Nanobody substitutions against the Vsr endonuclease

A tryptophan on a strand is the landmark of this site on the DNA mismatch endonuclease Vsr from Acidisoma cellulosilyticum. Around it lie a lysine-bearing loop, an aspartate and the hydrophobic side of the last helix. Structures and binding outcomes here are all computer predictions, not assay measurements.

Target: MAAIRTGNTKPELAVRRALHARGFRYRLHVKALPGTPDLVMPGRRVAVFVHGCFWHGCLKCDRGIRRPKENAEFWAKKLTQNQARDSRNVVDLQALGWRVVTFWECDTRSKEKLESAIDGLQTFVRV

Starting nanobody: QVQLVESGGGLVQAGGSLRLSCAASGRTFSLIVMGWFRQAPGKEREFVAAIDVVTGSTYYADSVKGRFTISRDNAKNTVYLQMNSLKPEDTAVYYCAAKRTALQTFRPEDFDYWGQGTQVTVSS

The two are predicted to dock like this:
């Protein structure tokens, strides 16, 4: 159950395995960068986040859209804090000259969706 | 330093279909999200659909889910909006927009670049 850690989550590992299978080089969890991106490609200045849909409030899947009724105020505050942090991290990374790509957990569950997303990232990195 | 050019608008009968295109040119390598907004007379510009052109993730306003499909052709730096089952209330000027972030915020002020718009008119 990889969901216990904030890093090395199941969605993150799926992205890394797909990248590894294609021979990508990347660094993991670079703490010197805003938000400690899940992985970075320094030569192209690309930073990648892999977001859990519940924790970051994905707008396209049920896991992100449906909110807990129990302790609703606590979870709403937590989501707002996470989204504000996500926004700050992107702005700060861009100010440092990085391009920022985000994979969402729901995009990693289907082999077809994941492979399509990795194809897109591969093209994006090459520019 | 990005230009967005829409095409494909026009007049169509209710129940019909149209496909809008938005071609991006200039410094497009930094674009992460492209999408569509629309504005009917007397109303504020509203979000329709968006796509992360890197990962392929898609987002839709509730009013168009199931009827509209956004897609991309990265080789052409172009996104498409396939609009099926059109209704008179879909009548609007449709604007292409783009931004450099993958943040899931779809207010007009979240987008960095805008096209000039294309008219879509759906007759009863």
């Amino acid at each position: 159950m990889a969901a216990i850690r904030t890093g090395n989550t199941k969605p993150e590992l799926a992205v890394r395995r797909a990248l590894h299978a294609r021979g990508f080089r990347y660094r993991l969890h670079v703490k010197a960068l805003p938000g400690t991106p899940d992985l970075v490609m320094p030569g192209r200045r690309v930073a990648v986040f892999v977001h859990g849909c519940f924790w970051h409030g994905c707008l396209k899947c049920d896991r992100g859209i449906r909110r807990p009724k129990e302790n609703a105020e606590f979870w709403a505050k937590k989501l707002t804090q996470n989204q504000a942090r996500d926004s700050r991290n992107v702005v700060d990374l861009q100010a440092l000259g990085w391009r920022v790509v985000t994979f969402w957990e729901c995009d990693t569950r289907s082999k077809e969706k994941l492979e399509s997303a990795i194809d897109g990232l591969q093209t994006f990195v090459r520019v | 330093q990005v230009q967005l050019v829409e095409s494909g608008g026009g007049l169509v009968q209710a129940g019909g279909s149209l496909r809008l295109s938005c071609a991006a040119s200039g410094r497009t390598f930094s674009l992460i999200v492209m999408g569509w907004f629309r504005q009917a007379p007397g109303k504020e510009r509203e979000f329709v659909a968006a796509i992360d052109v890197v990962t392929g993730s898609t987002y839709y306003a509730d009013s168009v889910k199931g009827r509209f499909t956004i897609s991309r052709d990265n080789a052409k730096n172009t996104v498409y909006l396939q609009m099926n089952s059109l209704k008179p209330e879909d009548t609007a000027v449709y604007y292409c927009a783009a931004k450099r972030t993958a943040l899931q915020t779809f207010r007009p002020e979240d987008f960095d670049y805008w096209g000039q718009g294309t008219q879509v008119t759906v007759s009863s």

Numbering is sequential along each chain, with no antibody scheme. The nanobody's CDR1 meets target R99, F124 and V127. CDR2 stretches from target F124 to K60 and D107, while CDR3 covers target L59, the landmark W104 and the helix carrying S87, V90 and Q94. Every substitution is in the binder and is judged against the working design, the best so far.

Candidate 1. T55L+S57E changes CDR2, where T55 rests on target A117, and S57 touches target K60 and hydrogen-bonds to D107. The variant is one to drop, with far worse predicted binding. No reliable pose emerges. Glutamate may be repelled by D107, though leucine could also contribute.

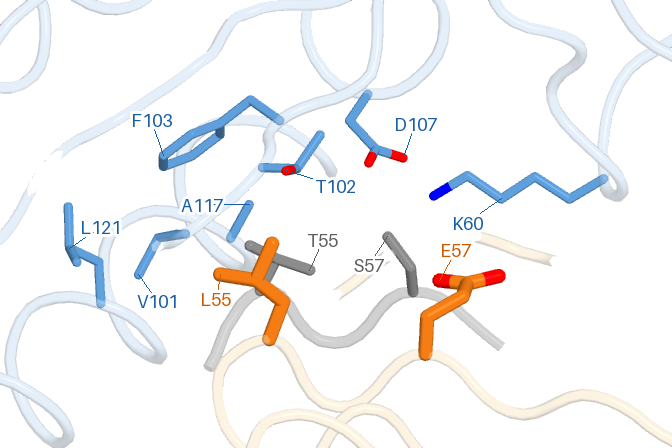
T55L+S57E near target K60, D107 and A117, with old side chains gray, new ones orange and target residues blue. These views use one predicted model apiece and draw its polar contacts as dashes; the text counts only contacts that most of the models share.

Candidate 2. F29W enlarges a CDR1 residue that contacts target V127 and bonds to R99 through its backbone. The binder ends up with worse predicted binding. W29 lies against R99 but gives up both earlier interactions, and binder I32 and V54 lose target F124 and L121, respectively. Despite new hydrogen bonds elsewhere, the larger ring seems to unsettle the hydrophobic contacts.

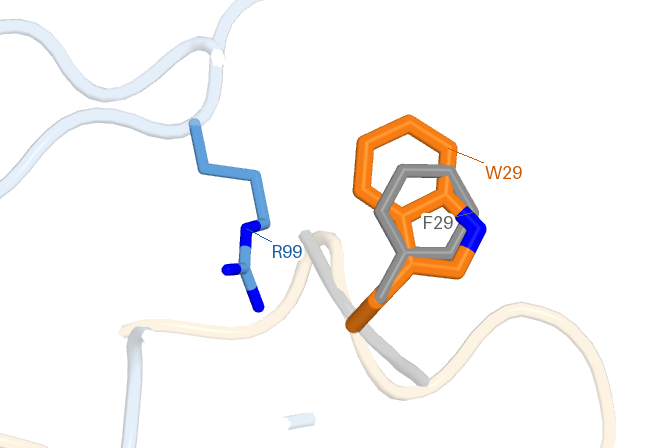
F29W beside target R99, with the old binder laid onto the new pose.

Candidate 3. V54L+T55H alters CDR2, where V54 nestles among target V101, L121 and F124, and T55 meets A117. Carrying both, the binder is predicted to bind far worse than the working design. Its placement becomes uncertain. Crowding is plausible, but neither substitution can be singled out.

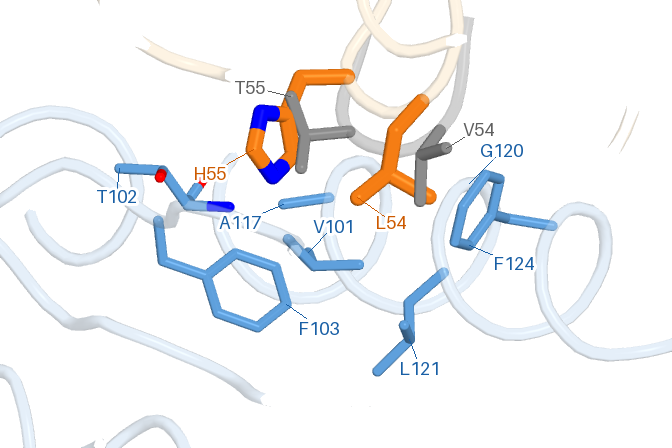
V54L+T55H near target V101, A117, L121 and F124.

Candidate 4. V54M changes only the valine set against target V101, L121 and F124. This variant is discarded, as predicted binding is far worse. The model finds no dependable pose. Methionine is hydrophobic too, so the patch probably selects for valine's compact, branched shape.

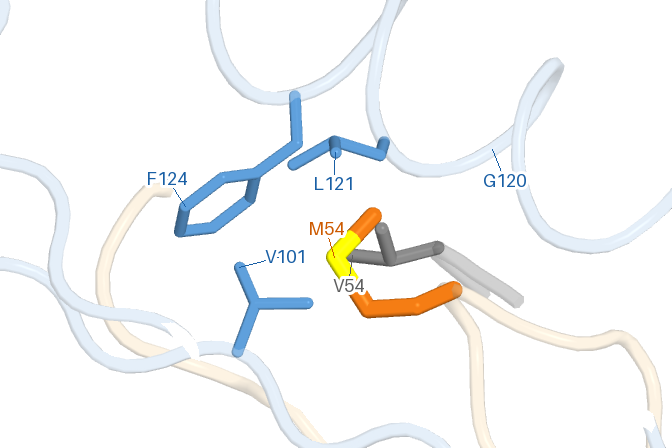
V54M among target V101, G120, L121 and F124.

Candidate 5. S30G+R100K pairs a CDR1 serine lacking steady target contact with a CDR3 arginine whose backbone bonds to target Q94. The binder ends up with better predicted binding, and this becomes the working design. K100 keeps the bond, and G30 grazes target R99 and F124. Binder F29 trades its hydrogen bond to R99 for packing, while binder Y59 gains target L59. Glycine may let CDR1 settle differently, but the credit belongs to the pair.

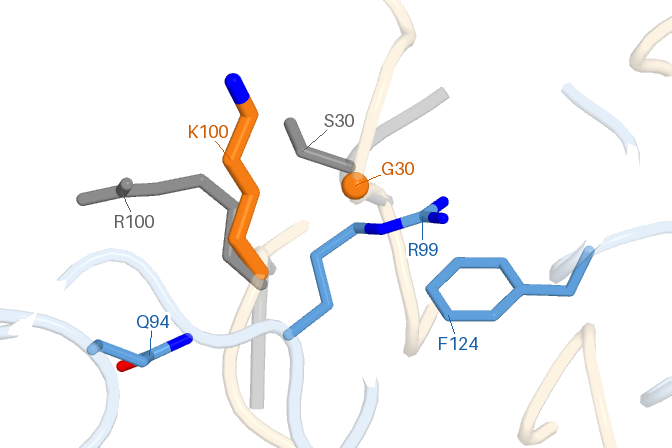
S30G+R100K with target Q94, R99 and F124.

Candidate 6. V54A+T58Y shrinks the valine on target V101, L121 and F124 and enlarges a CDR2 threonine that only brushes target K60. With these, the binder is expected to bind far worse than the working design. No trustworthy pose results. Alanine may underfill the patch, although the tyrosine's effect cannot be separated.

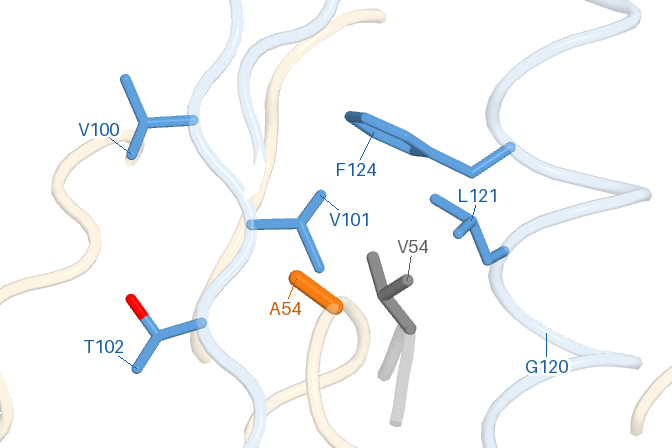
V54A near target V101, L121 and F124, with the variant laid onto the earlier design's pose.

Candidate 7. T101Y replaces a CDR3 threonine lying against target V90. The variant is dropped for worse predicted binding. Tyrosine touches the same valine and gains no other partner, so the contacts do not explain the loss.

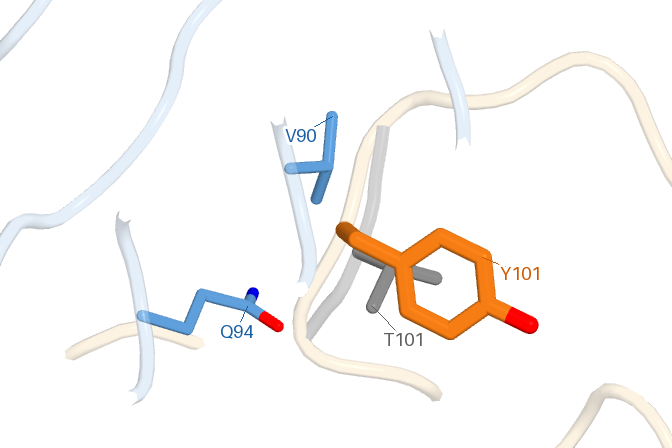
T101Y beside target V90 and Q94.

Candidate 8. S57V swaps the serine that touches target K60 and bonds to D107 for a nonpolar residue. Predicted binding ends up far worse. The complex has no convincing pose. Valine cannot donate a side-chain hydrogen bond, which probably leaves D107 without a partner.

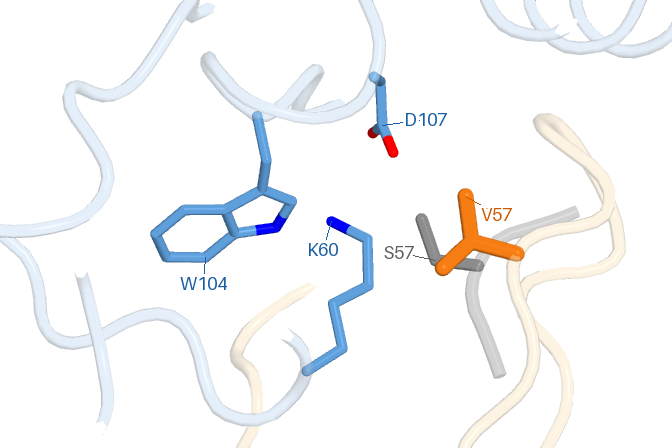
S57V near target K60, W104 and D107.

Candidate 9. S57M puts a longer, flexible side chain in place of that same serine at target K60 and D107. Carrying it, the binder is predicted to bind far worse than the working design. Again the pose is unresolved, suggesting that nonpolar reach cannot replace a polar link to the aspartate.

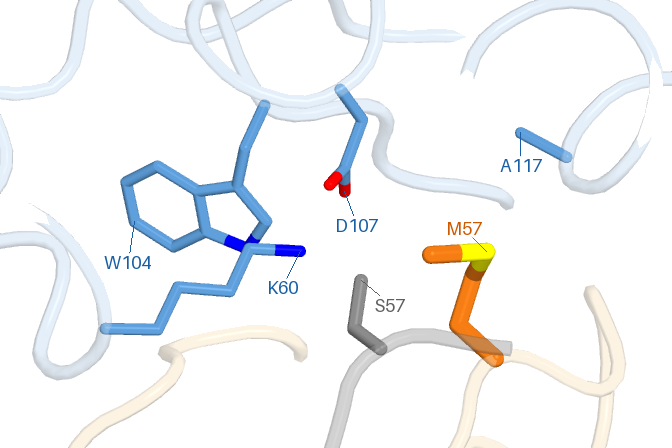
S57M near target K60, W104, D107 and A117.

Candidate 10. F29Y+L31R changes CDR1, where F29 lies on target R99 and V127, and L31 skims F124. This variant is set aside, with worse predicted binding. Y29 keeps both partners, while R31 finds no steady contact. A positive charge near target R99 may be unwelcome, but the tyrosine could also be responsible.

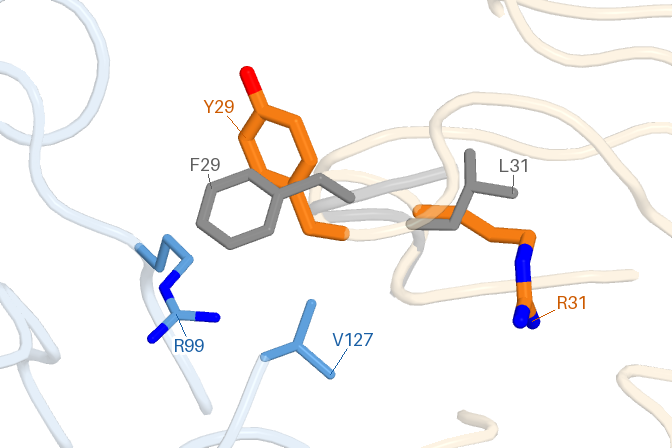
F29Y+L31R with target R99 and V127.

Candidate 11. L103N replaces the CDR3 leucine that covers target S87 and V90. The binder ends up with worse modelled binding. Asparagine loses V90 and scarcely reaches S87, probably because a small polar group covers this helix face poorly.

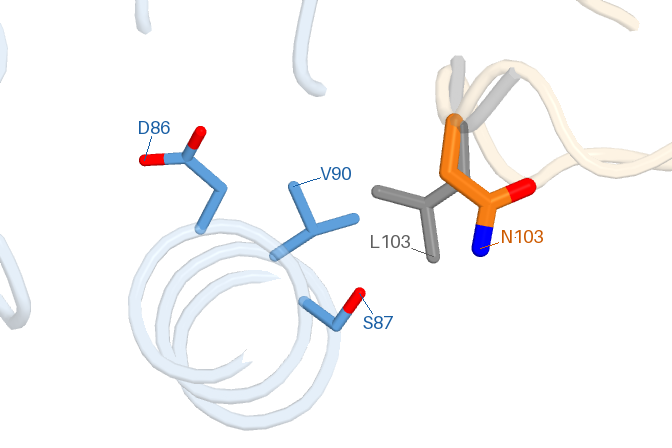
L103N beside target D86, S87 and V90.

Candidate 12. F29W returns, now alongside G30 and K100, with F29 resting on target R99 and V127. Carrying it, the binder is predicted to bind better and becomes the working design. W29 holds both contacts and adds a hydrogen bond to the V127 backbone, while binder T55 gains target F103. The indole offers a broad face and a donor that phenylalanine lacks. The contrast with candidate 2 suggests that S30G+R100K lets the binder accommodate it.

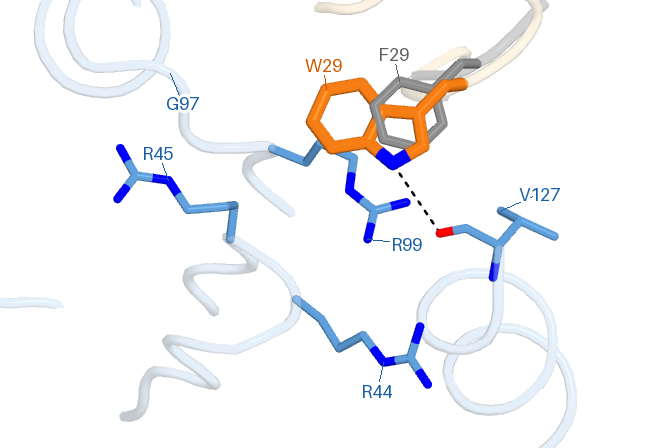
F29W among target R44, R45, R99 and V127.

Candidate 13. Y59M replaces a CDR2 tyrosine spanning target L59 and K60. The variant is one to drop, as predicted binding is worse. Methionine retains only L59, and binder Q104 loses target C58 and a bond to the G57 backbone. Small gains at target A117 and D86 do not compensate. The ring probably helps seat both CDR2 and CDR3 on this loop.

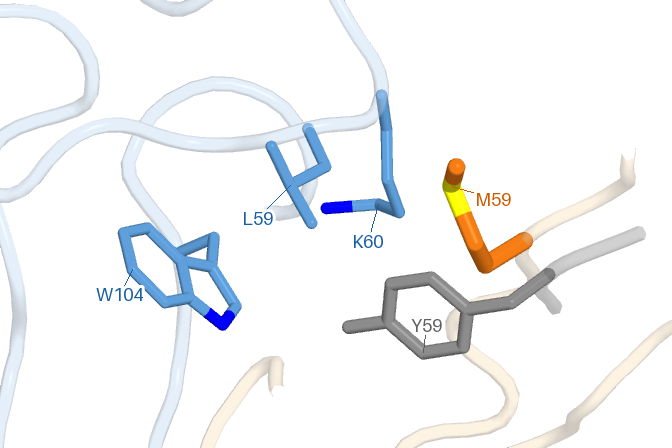
Y59M near target L59, K60 and W104.

Candidate 14. S57R places a positive charge where serine touches target K60 and bonds to D107. The binder ends up with far better predicted binding, making this the working design. R57 forms a salt bridge with D107 and lies against K60 and W104. Binder T58 gains a backbone bond to K60, and W29 reaches target R45. Binder T55 shifts from target F103 to A117, while Y59 loses target L59 and L103 loses V90. Arginine likely succeeds by combining methionine's reach with a charged donor for the aspartate.

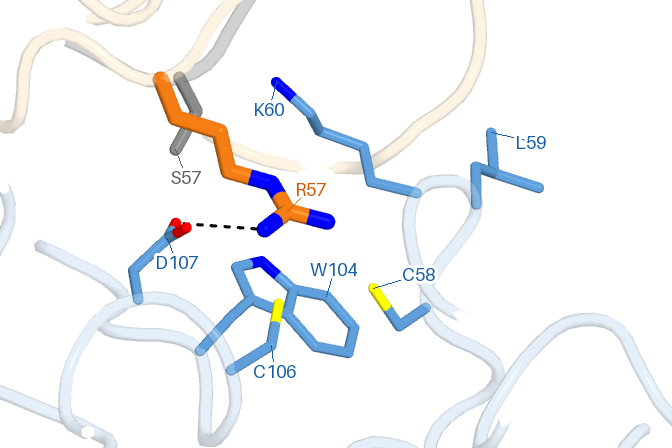
S57R among target L59, K60, W104 and D107.

Candidate 15. L103M changes the leucine that now contacts only target S87. With it, the binder is expected to bind about like the working design, so leucine stays. Methionine adds target D86, while binder F106 loses target L59. Taken with L103N, this suggests that nonpolar bulk matters more here than exact shape.

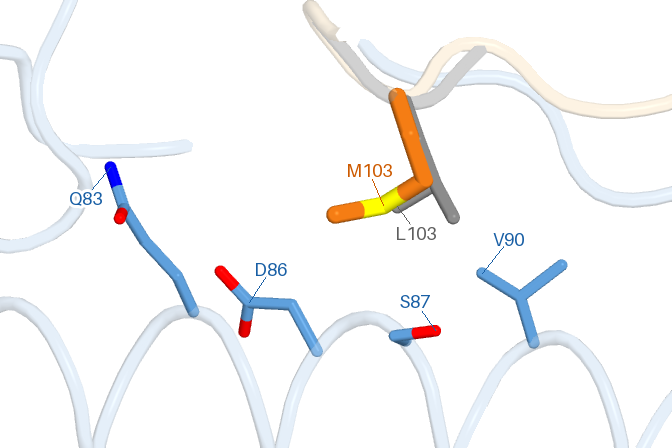
L103M beside target Q83, D86, S87 and V90.

Candidate 16. T55P puts proline into CDR2 where threonine meets target A117. The variant is discarded for far worse predicted binding. P55 keeps A117 and adds F103, and other contacts appear, but binder W29 loses target R45 and V127, and I32 loses F124. Proline's rigid backbone may reshape the loop and tilt CDR1 away.

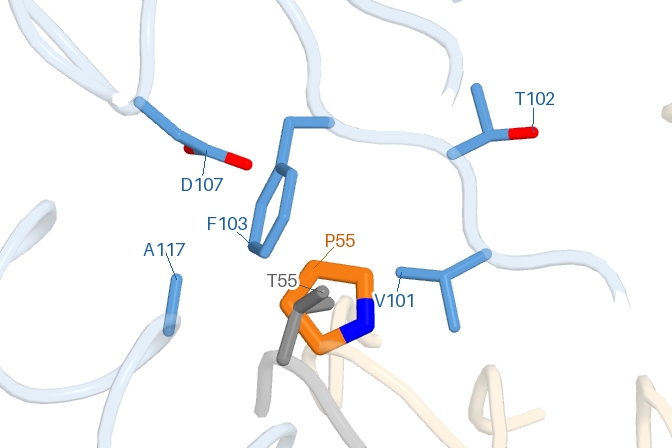
T55P near target V101, F103, D107 and A117.

Candidate 17. G30R replaces the glycine that lightly touches target R99 and F124. Predicted binding ends up about as before, and glycine stays. Arginine finds no steady partner, while binder W29 exchanges packing on target R45 and R99 for a backbone bond to R99. Glycine thus appears dispensable in this design.

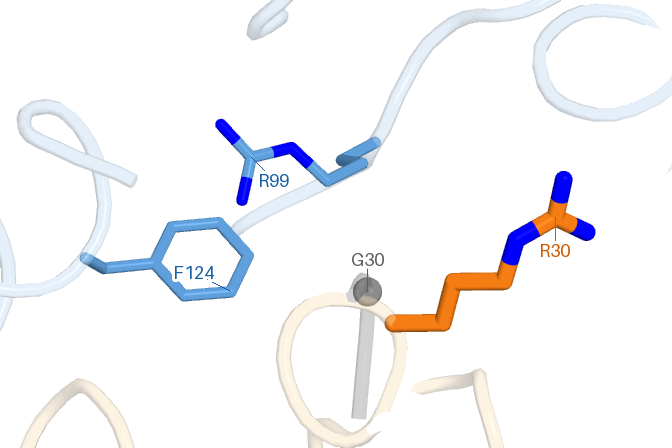
G30R near target R99 and F124.

Candidate 18. D52Y enlarges a CDR2 aspartate that makes only glancing contact with target T102. Carrying it, the binder is predicted to bind far worse than the working design. No reliable pose remains. The ring may not fit, or the aspartate may support the loop's shape; its slight contact does not settle which.

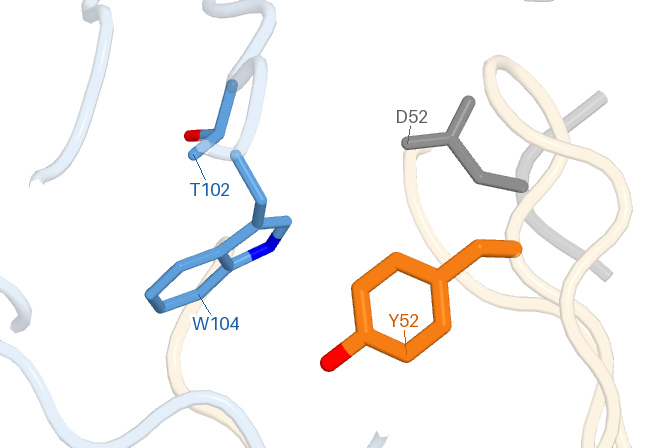
D52Y near target T102 and W104.

The best design overall is candidate 14, which carries F29W+S30G+S57R+R100K. It is predicted to bind far better than the starting nanobody, with a confidently modelled interface.

Final nanobody: QVQLVESGGGLVQAGGSLRLSCAASGRTWGLIVMGWFRQAPGKEREFVAAIDVVTGRTYYADSVKGRFTISRDNAKNTVYLQMNSLKPEDTAVYYCAAKKTALQTFRPEDFDYWGQGTQVTVSS

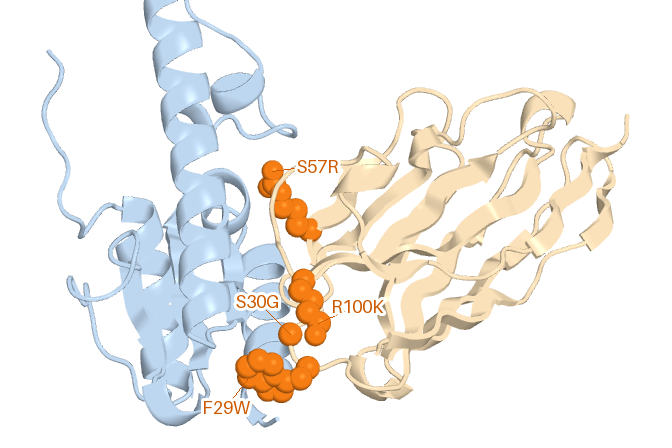
The final complex, with the target pale blue, the binder pale orange and side chains that differ from the start as orange spheres.

The predictions favor a binder that pairs a charge with target D107 and fits the hydrophobic surface closely. Arginine at binder 57 gives the largest gain, bridging to D107 while lying on W104 and K60. Valine is preferred at binder 54, against target V101, L121 and F124, with threonine at 55. Tryptophan at binder 29 covers target R45, R99 and V127, though its benefit appears only after S30G+R100K.

On the target's L59–K60 loop, the predictions favor keeping binder Y59. Binder Q104 and F106 also contact that loop, and I32 contacts target F124, but these are untested. Against the target helix bearing S87 and V90, threonine is preferred to tyrosine at binder 101, and leucine or methionine to asparagine at 103.

The clearest things to avoid are nonpolar residues at binder 57, methionine at 54, proline at 55 and tyrosine at 52. Glutamate at 57, leucine or alanine at 54, and leucine or histidine at 55 are also suspect, though each appears only in a pair. CDR2 is where predicted binding both gains and loses the most.